Antibody substitutions against a 2Fe-2S ferredoxin-type domain-containing protein

The target is a 2Fe-2S ferredoxin-type domain-containing protein from unclassified Bdellovibrionales: MPDKLHKIKILPLNKEIWIDEITDVREALLKEGIKLKSICGGYSQCGMCKVKIIEGKEFISEIKFLEKGLLGNVFHITKERLSCQLYIKGDITIEIPNN

The starting antibody Fv, numbered sequentially along each chain: VH: QVQLTESGPGLVAPSQSLSITCTVSGFSLEFADVHWVRQPPGKGLEWLVVIMVPNKPVYNSALKSRLSISKDNSKSQVFLKMNSLQTDDTAMYYCAREGEEMYWGQGTTLTVSS VL: DIELTQSPATLSVTPGDSVSLSCRASQSINTALHWYQQKSHESPRLLIKYANESLSGIPSRFSGSGSGTDFTLSINSVETEDFGMYFCQQGYSRPETFGGGTKLEIK

A model of the two together, with the target as the first chain:
Amino acid sequence: MPDKLHKIKILPLNKEIWIDEITDVREALLKEGIKLKSICGGYSQCGMCKVKIIEGKEFISEIKFLEKGLLGNVFHITKERLSCQLYIKGDITIEIPNN
Amino acid sequence: QVQLTESGPGLVAPSQSLSITCTVSGFSLEFADVHWVRQPPGKGLEWLVVIMVPNKPVYNSALKSRLSISKDNSKSQVFLKMNSLQTDDTAMYYCAREGEEMYWGQGTTLTVSS
Amino acid sequence: DIELTQSPATLSVTPGDSVSLSCRASQSINTALHWYQQKSHESPRLLIKYANESLSGIPSRFSGSGSGTDFTLSINSVETEDFGMYFCQQGYSRPETFGGGTKLEIK
């Protein structure tokens, strides 16, 4: 069994994509042609690949120590994650922030 | 309980290669980044590399030509290889797990000497 | 790479003194600056994260301040167990470089 696939519902686009557990969310969004701000190429350097977790927070990967440094200590309130550091093990709903 | 244990050869001759292993427990390598950091005797900490989830290495640019990192998630092991060792590569080598908290191993000493 | 410059290299103090350790970054790192303590023959221990965030189990005499390029670790009323090495680390960009350290020693 190569991979379990999980659904990401993407707001405000109302698009659904499927991702395995070893692909980060940013990469999955890019593969589906969904634009997201990023200048660091997914190495957790710039804070530009933010998404907001709307549903399914119990299925997301643990926030990384250095990821929190870019998001700030308010990430628990804002529900933001860097999509390049985000992996999932169940279905989630995310919101892509507007410019 | 998160634990990391480094193991390596201890003593290596110059120009040889280093291979050290970080064995982890209490977490899954599938979902955690692991760093290598070294400390020469009496000196400061030098960051070497991180292997990010799922398998994305980022190397210290000054050492990139000599370093490689890999992991085996099923064995809970991370492997660091360093080529062309010199005496100034003598150091304590630590692995550390990056999650919401940072956890360090106890370190393993590498001596590069004729 | 982002360079971190720690000063002074050595601080010699008597227990009960209050001290400040400096870390300066070669470019702005916002608040992504972490402080570690390392006692002899031990692995580093995280003291302060994100410039000024305290951690559980760390004595309140340790505090951090700063943003941008200039950061300070303060120790109010140094105790004998505080002697050792102190390192800053930036978490703004890879590679997450360390400062050269400040040695806090008795006398």

Every structure and effect described here comes from comparing computed models, and none has been measured.

1. Tighter or looser binding after heavy-chain Phe31→Leu, Met52→Glu and Pro54→Ala? Prediction: Much tighter. The antibody shifts on the target. Where Phe31 only grazed target Glu21, Leu31 nestles against target Phe59, Ile60, Ser61 and Lys89, and its backbone hydrogen-bonds to that of target Glu62. Ala54 settles onto target Ile22 and Tyr87, while position 52 gives up target Tyr43. Better nonpolar packing may explain the gain, though no substitution can be credited alone. All three are carried forward.

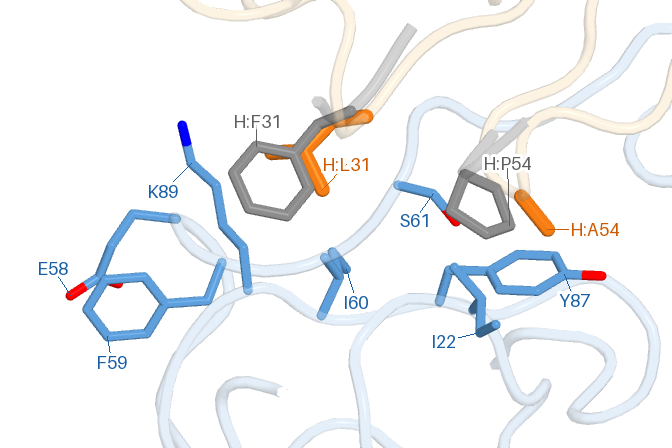
Heavy-chain Phe31→Leu and Pro54→Ala near target Ile22, Phe59 and Tyr87, with the old binder laid onto the new pose, old side chains gray, new ones orange and target residues blue. Only one of the repeated predictions is pictured each time, with dashes for its possible hydrogen bonds; the text goes by what most predictions agree on, which may be fewer bonds.

2. Suppose heavy-chain Asp33→Pro and Ala54→Thr are introduced with light-chain Gly91→Pro. What happens to binding? Prediction: It decreases relative to the best design so far. Pro33 cannot keep the aspartate's salt bridge to target Lys64, although heavy-chain Glu52 picks one up. Thr54 packs much as alanine did, and Pro91 loses a faint touch on target Phe65 and Leu66. Heavy-chain Ser28 and Glu30 also lose their polar links to target Lys89, so the cost may be spread widely.

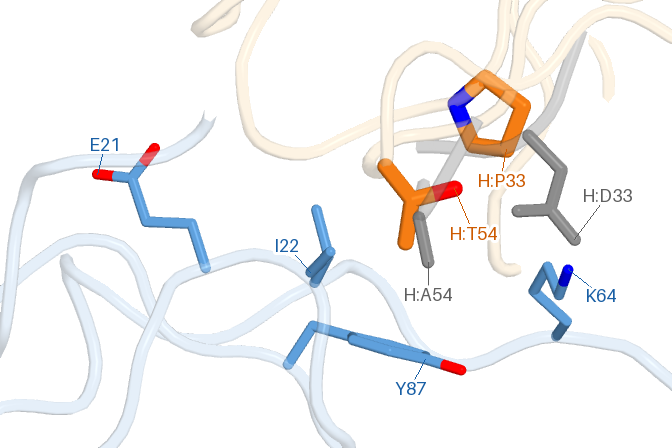
Heavy-chain Ala54→Thr and Asp33→Pro beside target Ile22, Lys64 and Tyr87.

3. Is binding worse or better with heavy-chain Ala32→Ser plus light-chain Tyr50→Gln and Glu96→Pro? Prediction: Worse. Gln50 preserves the hydrogen bond to the backbone of target Phe65, but lacks the ring's packing against target Phe65, Lys68 and Gly69. Ser32 eases away from target Glu62, and Pro96 makes no lasting contact. Losing the broad aromatic surface is a plausible cause.

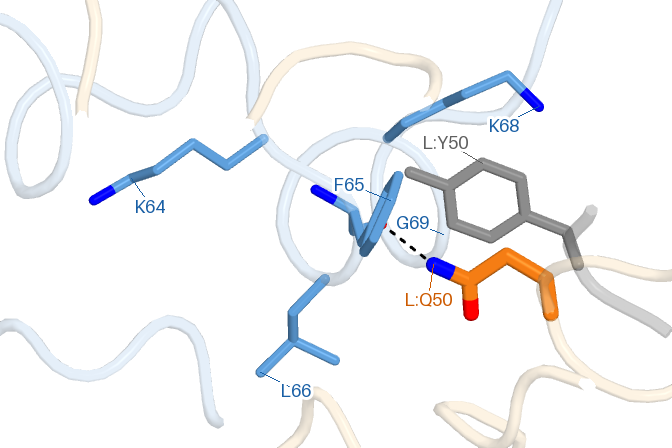
Light-chain Tyr50→Gln beside target Phe65, Lys68 and Gly69.

4. Does the antibody bind better with heavy-chain Gly99→Ser and Glu100→Asp plus light-chain Arg94→Tyr? Prediction: No, far worse. Glu100 lay against target Phe75 and hydrogen-bonded to target His76. The shorter Asp100 does neither, though it stays on target Lys68 and gains a backbone bond to target Ile63. Ser99 meets target Glu62, and Tyr94 removes a positive charge near target Lys64. The lost reach may outweigh these apparent benefits.

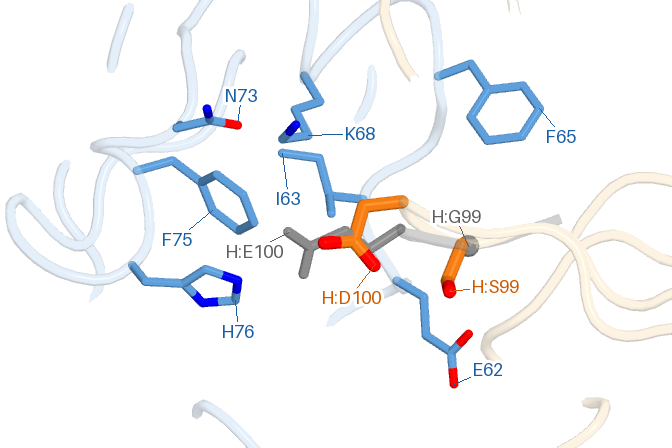
Heavy-chain Glu100→Asp and Gly99→Ser with target Glu62, Lys68, Phe75 and His76.

5. Should heavy-chain Leu31→Ile, Ala32→Val and Glu101→Gly go into an affinity-maturation round? Prediction: No; they seem to undermine binding severely. Leu31 and Ala32 had rested along target Phe59 to Glu62, while Glu101 brushed target Phe65. The mutant cannot be placed reliably, so its contacts are unknown. Isoleucine and valine both branch next to the backbone, which might suit this closely fitted loop poorly.

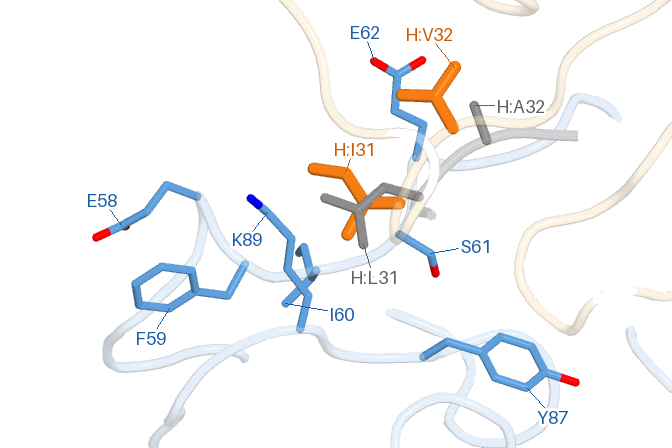
Heavy-chain Leu31→Ile and Ala32→Val near target Phe59, Ile60, Ser61 and Glu62.

6. Could you say whether heavy-chain Ser28→Phe, Asp33→Gly and Gly99→Asn are likely to hurt the interaction? Prediction: Yes, they likely hurt it. Phe28 trades a hydrogen bond to target Lys89 for packing, and heavy-chain Glu30 loses its salt bridge to that lysine. Gly33 leaves target Lys64 to pair with heavy-chain Glu52. Asn99 gains contact with target Glu62, apparently too little to offset the losses.

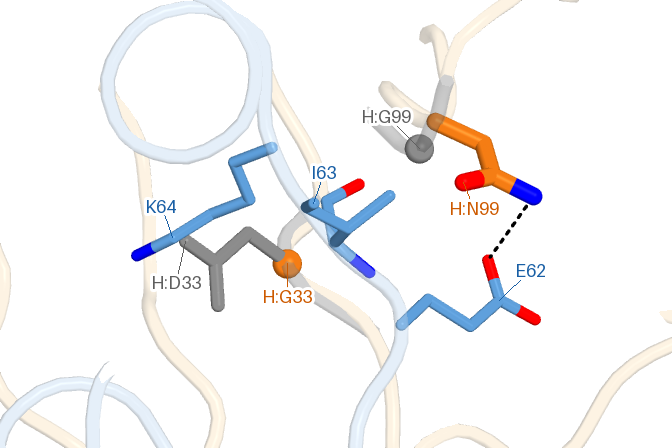
Heavy-chain Gly99→Asn and Asp33→Gly with target Glu62, Ile63 and Lys64.

7. Tighter or looser binding after light-chain Tyr50→Phe? Prediction: Looser. The ring still lies against target Phe65, Lys68 and Gly69, but without its hydroxyl it cannot hydrogen-bond to the backbone of Phe65. Light-chain Tyr92 also slips off target Leu66, and a new salt bridge from heavy-chain Glu100 to target Lys68 does not rescue the mutant. This lone substitution suggests that the hydroxyl matters.

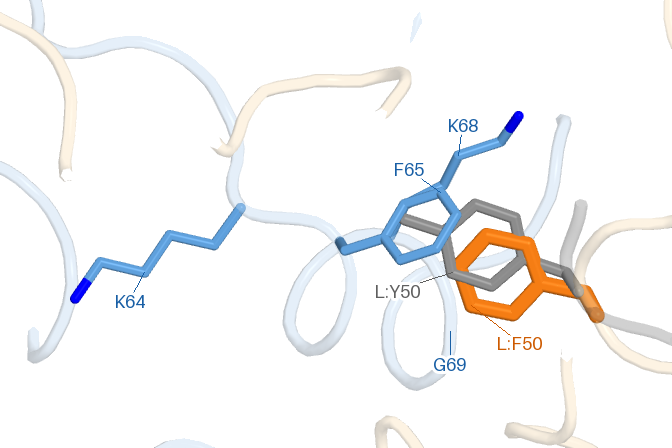
Light-chain Tyr50→Phe beside target Phe65, Lys68 and Gly69.

8. Now take heavy-chain Leu31→Tyr with light-chain Glu53→Ala and Tyr92→Trp. What happens to binding? Prediction: It decreases sharply. No dependable bound arrangement emerges. Alanine cannot supply the salt bridge that Glu53 made to target Lys68, and bulkier rings replace Leu31 by target Phe59 and Tyr92 by target Leu66. Crowding or the missing charge could be responsible.

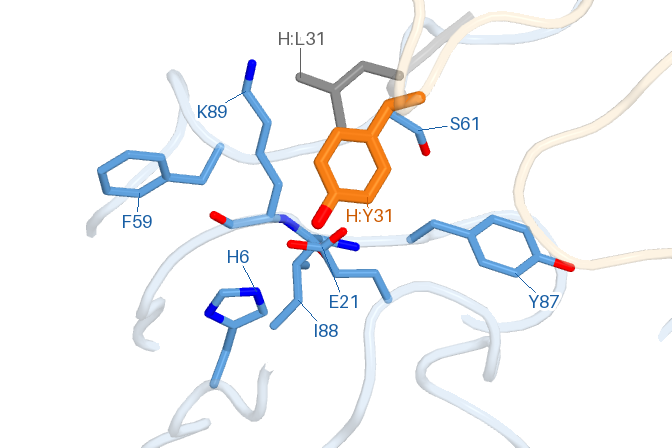
Heavy-chain Leu31→Tyr laid onto the earlier design's pose, near target Phe59, Ser61, Tyr87 and Lys89.

9. Is binding worse or better with light-chain Glu96→Tyr? Prediction: Better. Glutamate only skimmed target Phe65, whereas tyrosine packs against it, with no other contacts changing. An aromatic ring is probably a better neighbour for this nonpolar side chain than a carboxylate, which is costly to shield from water. Tyr96 joins the best design so far.

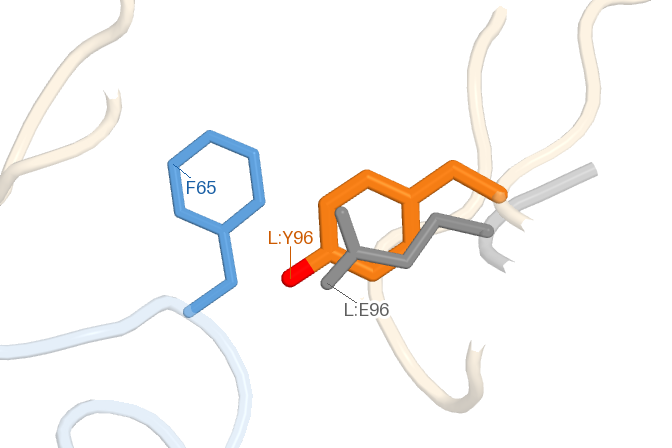
Light-chain Glu96→Tyr beside target Phe65.

10. With light-chain Tyr96 in place, does the antibody bind better with light-chain Tyr50→Phe? Prediction: No, far worse. The hydrogen bond to the backbone of target Phe65 disappears again, and this time the ring also loses its packing on that residue, keeping only target Lys68 and Gly69. The hydroxyl may help seat the ring as well as supplying a bond.

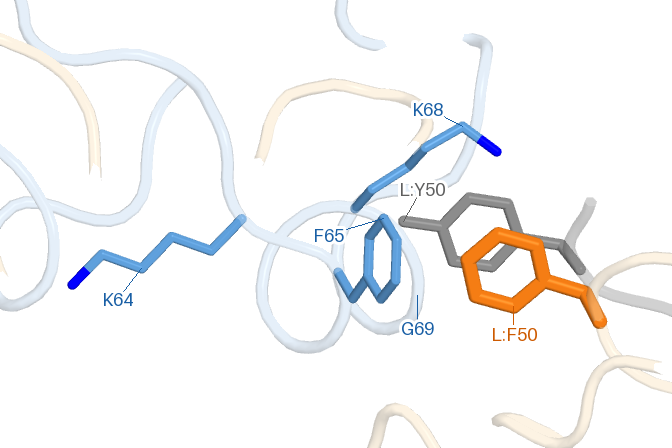
Light-chain Tyr50→Phe with target Lys64, Phe65, Lys68 and Gly69.

11. Should heavy-chain Ser28→Asp and Asp33→Ser, with light-chain Tyr50→Phe, go into affinity maturation? Prediction: No; they seem to weaken binding greatly. The original residues made polar links to target Lys89, Lys64 and the Phe65 backbone, respectively. The mutant's placement is too uncertain to read new contacts. Phe50 is already costly alone, so we learn little about its companions.

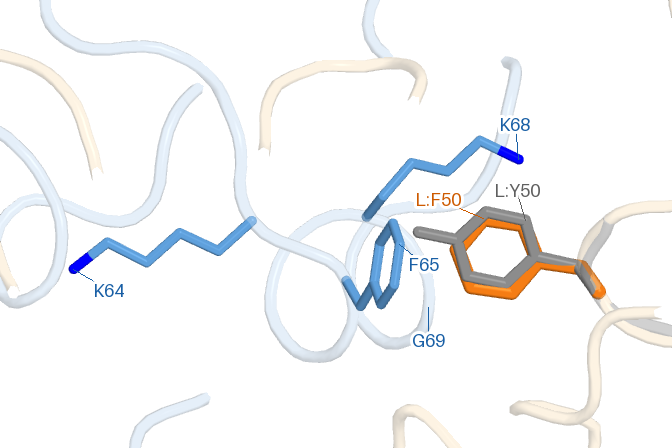
Light-chain Tyr50→Phe laid onto the earlier design's pose, near target Phe65, Lys68 and Gly69.

12. Would you expect heavy-chain Glu101→Asp with light-chain Ala32→Glu and Tyr50→Phe to hurt the interaction? Prediction: Yes, they likely do. Phe50 keeps its packing but again lacks the bond to target Phe65, the probable cause. Asp101 remains as marginal as glutamate was. Glu32 reaches target Leu66, where alanine made no stable contact.

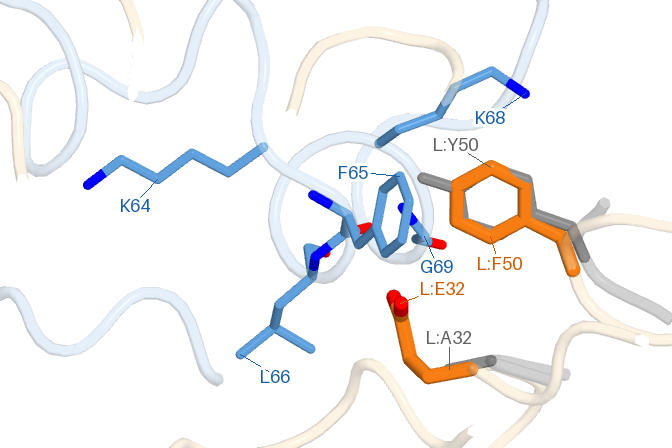
Light-chain Tyr50→Phe and Ala32→Glu with target Phe65, Leu66 and Lys68.

13. Tighter or looser binding after heavy-chain Gly99→Thr with light-chain Ala32→Glu and Gly91→Ser? Prediction: Tighter. Small residues with little or no contact give way to ones that reach the target. Thr99 rests on target Glu62 and bonds backbone to backbone with target Phe65, Ser91 presses on that same phenylalanine, and Glu32 meets target Leu66. Together they seem to fill gaps, although heavy-chain Ser28 loses its hydrogen bond to target Lys89. All three enter the best design so far.

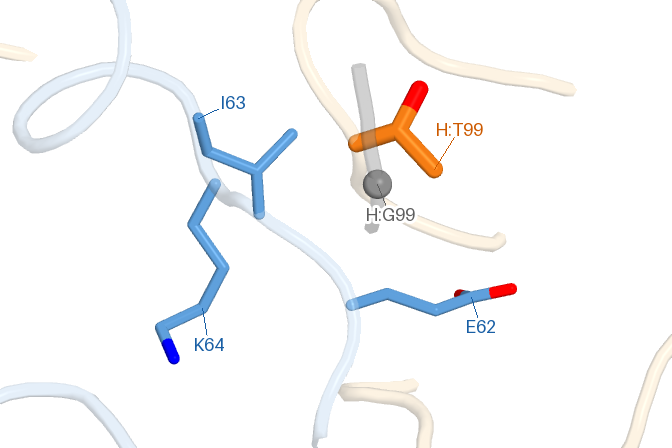
Heavy-chain Gly99→Thr beside target Glu62, Ile63 and Lys64.

14. Consider heavy-chain Ala32→Ser, Asn55→Asp and Glu101→Asp. What happens to binding? Prediction: It stays about level. Ser32 turns a glancing contact with target Glu62 into a hydrogen bond, while position 55 stays clear of the target and position 101 stays peripheral. Heavy-chain Glu100 gains packing on target Phe75, but light-chain Tyr96 loses it on target Phe65. These changes may cancel, and the substitutions are not kept.

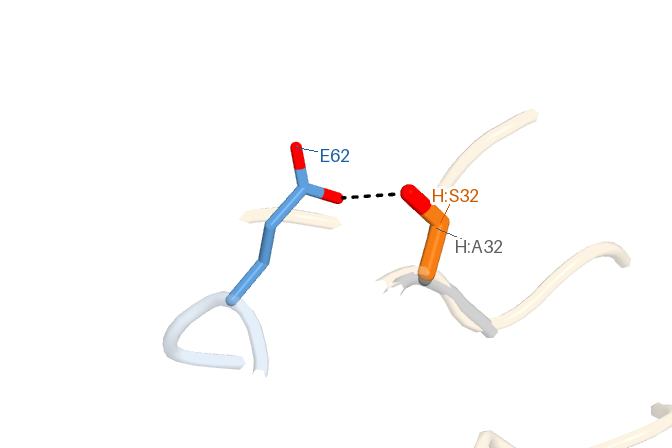
Heavy-chain Ala32→Ser beside target Glu62.

15. Is binding worse or better with heavy-chain Phe27→Lys and Leu31→Tyr plus light-chain Tyr50→Asp? Prediction: Much worse. Phe27 hardly met the target, but Leu31 fitted against target Phe59 to Ser61, and Tyr50 covered target Phe65, Lys68 and Gly69. Enlarging the first of these anchors and swapping the second for a small acid could disturb both patches, though there is no trustworthy model of the complex to show it.

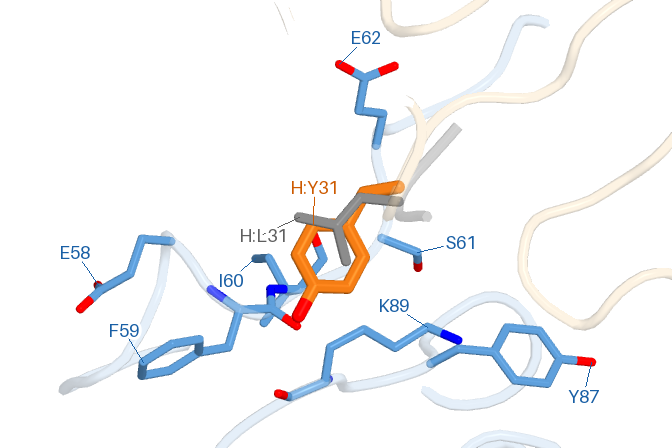
Heavy-chain Leu31→Tyr laid onto the earlier design's pose, near target Phe59, Ile60, Ser61 and Lys89.

16. Does the antibody bind better with heavy-chain Asp33→Ser? Prediction: No, about the same. Serine still touches target Lys64 but cannot form the salt bridge. Heavy-chain Glu52 forms one instead, suggesting that either acid can serve this lysine. The best design so far retains Asp33.

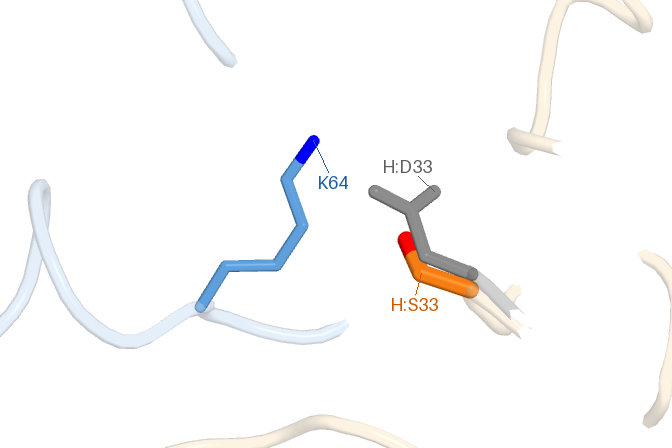
Heavy-chain Asp33→Ser beside target Lys64.

17. Should heavy-chain Leu31→Phe go into affinity maturation? Prediction: No; it seems to undermine binding badly. Phenylalanine touches the same target residues as leucine, Phe59, Ile60, Ser61 and Lys89, and keeps the backbone bond to target Glu62. Elsewhere, heavy-chain Asp33 loses packing on target Lys64, and light-chain Arg94 brings a like charge near it. These contacts do not readily explain so large a drop, but the reversal does isolate a preference for leucine.

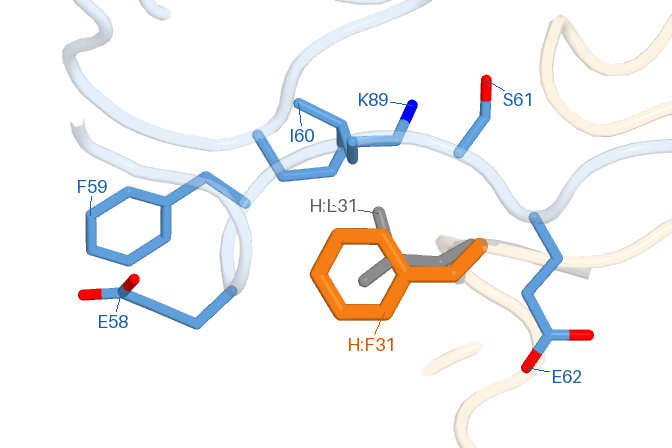
Heavy-chain Leu31→Phe with target Phe59, Ile60, Ser61 and Lys89.

The best design overall is mutant 13, predicted to bind far better than the start. It carries heavy-chain Phe31→Leu, Met52→Glu, Pro54→Ala and Gly99→Thr, with light-chain Ala32→Glu, Gly91→Ser and Glu96→Tyr.

Its sequence: VH: QVQLTESGPGLVAPSQSLSITCTVSGFSLELADVHWVRQPPGKGLEWLVVIEVANKPVYNSALKSRLSISKDNSKSQVFLKMNSLQTDDTAMYYCARETEEMYWGQGTTLTVSS VL: DIELTQSPATLSVTPGDSVSLSCRASQSINTELHWYQQKSHESPRLLIKYANESLSGIPSRFSGSGSGTDFTLSINSVETEDFGMYFCQQSYSRPYTFGGGTKLEIK

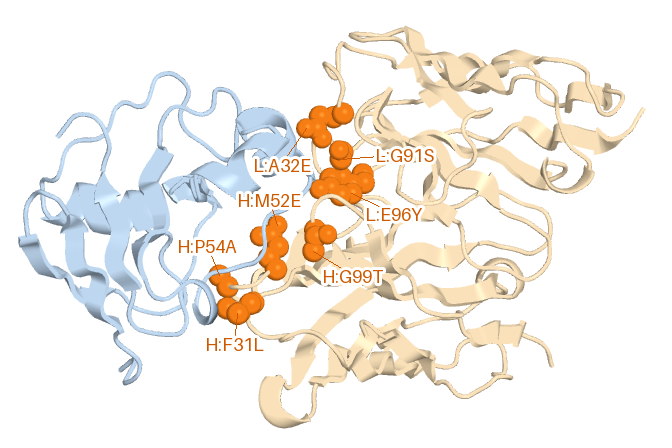
The whole final complex, with the target pale blue, the binder pale orange and side chains that differ from the start as orange spheres.

What, then, does this target want from a binder? The predictions favor surrounding target Phe65 while hydrogen-bonding to its backbone. Light-chain Tyr50 does both, and light-chain Tyr96 adds aromatic packing; single substitutions support each. Heavy-chain Thr99 with light-chain Ser91 and Glu32 help as a group, adding contact around target Glu62, Phe65 and Leu66. Along target Phe59 to Ser61, the favored residue is leucine at heavy-chain 31, with the small heavy-chain Ala54 nearby on target Ile22 and Tyr87.

Around these patches, the favored design pairs opposite charges: heavy-chain Arg97 with target Glu62, light-chain Glu53 with target Lys68, and a heavy-chain acid with target Lys64, for which position 33 or 52 seems to serve. Heavy-chain 100 may need glutamate's length to reach target His76. The predictions argue most clearly against removing the hydroxyl of light-chain Tyr50 or putting phenylalanine at heavy-chain 31, and every other replacement at those two positions, each tried only in combination, also fares worse.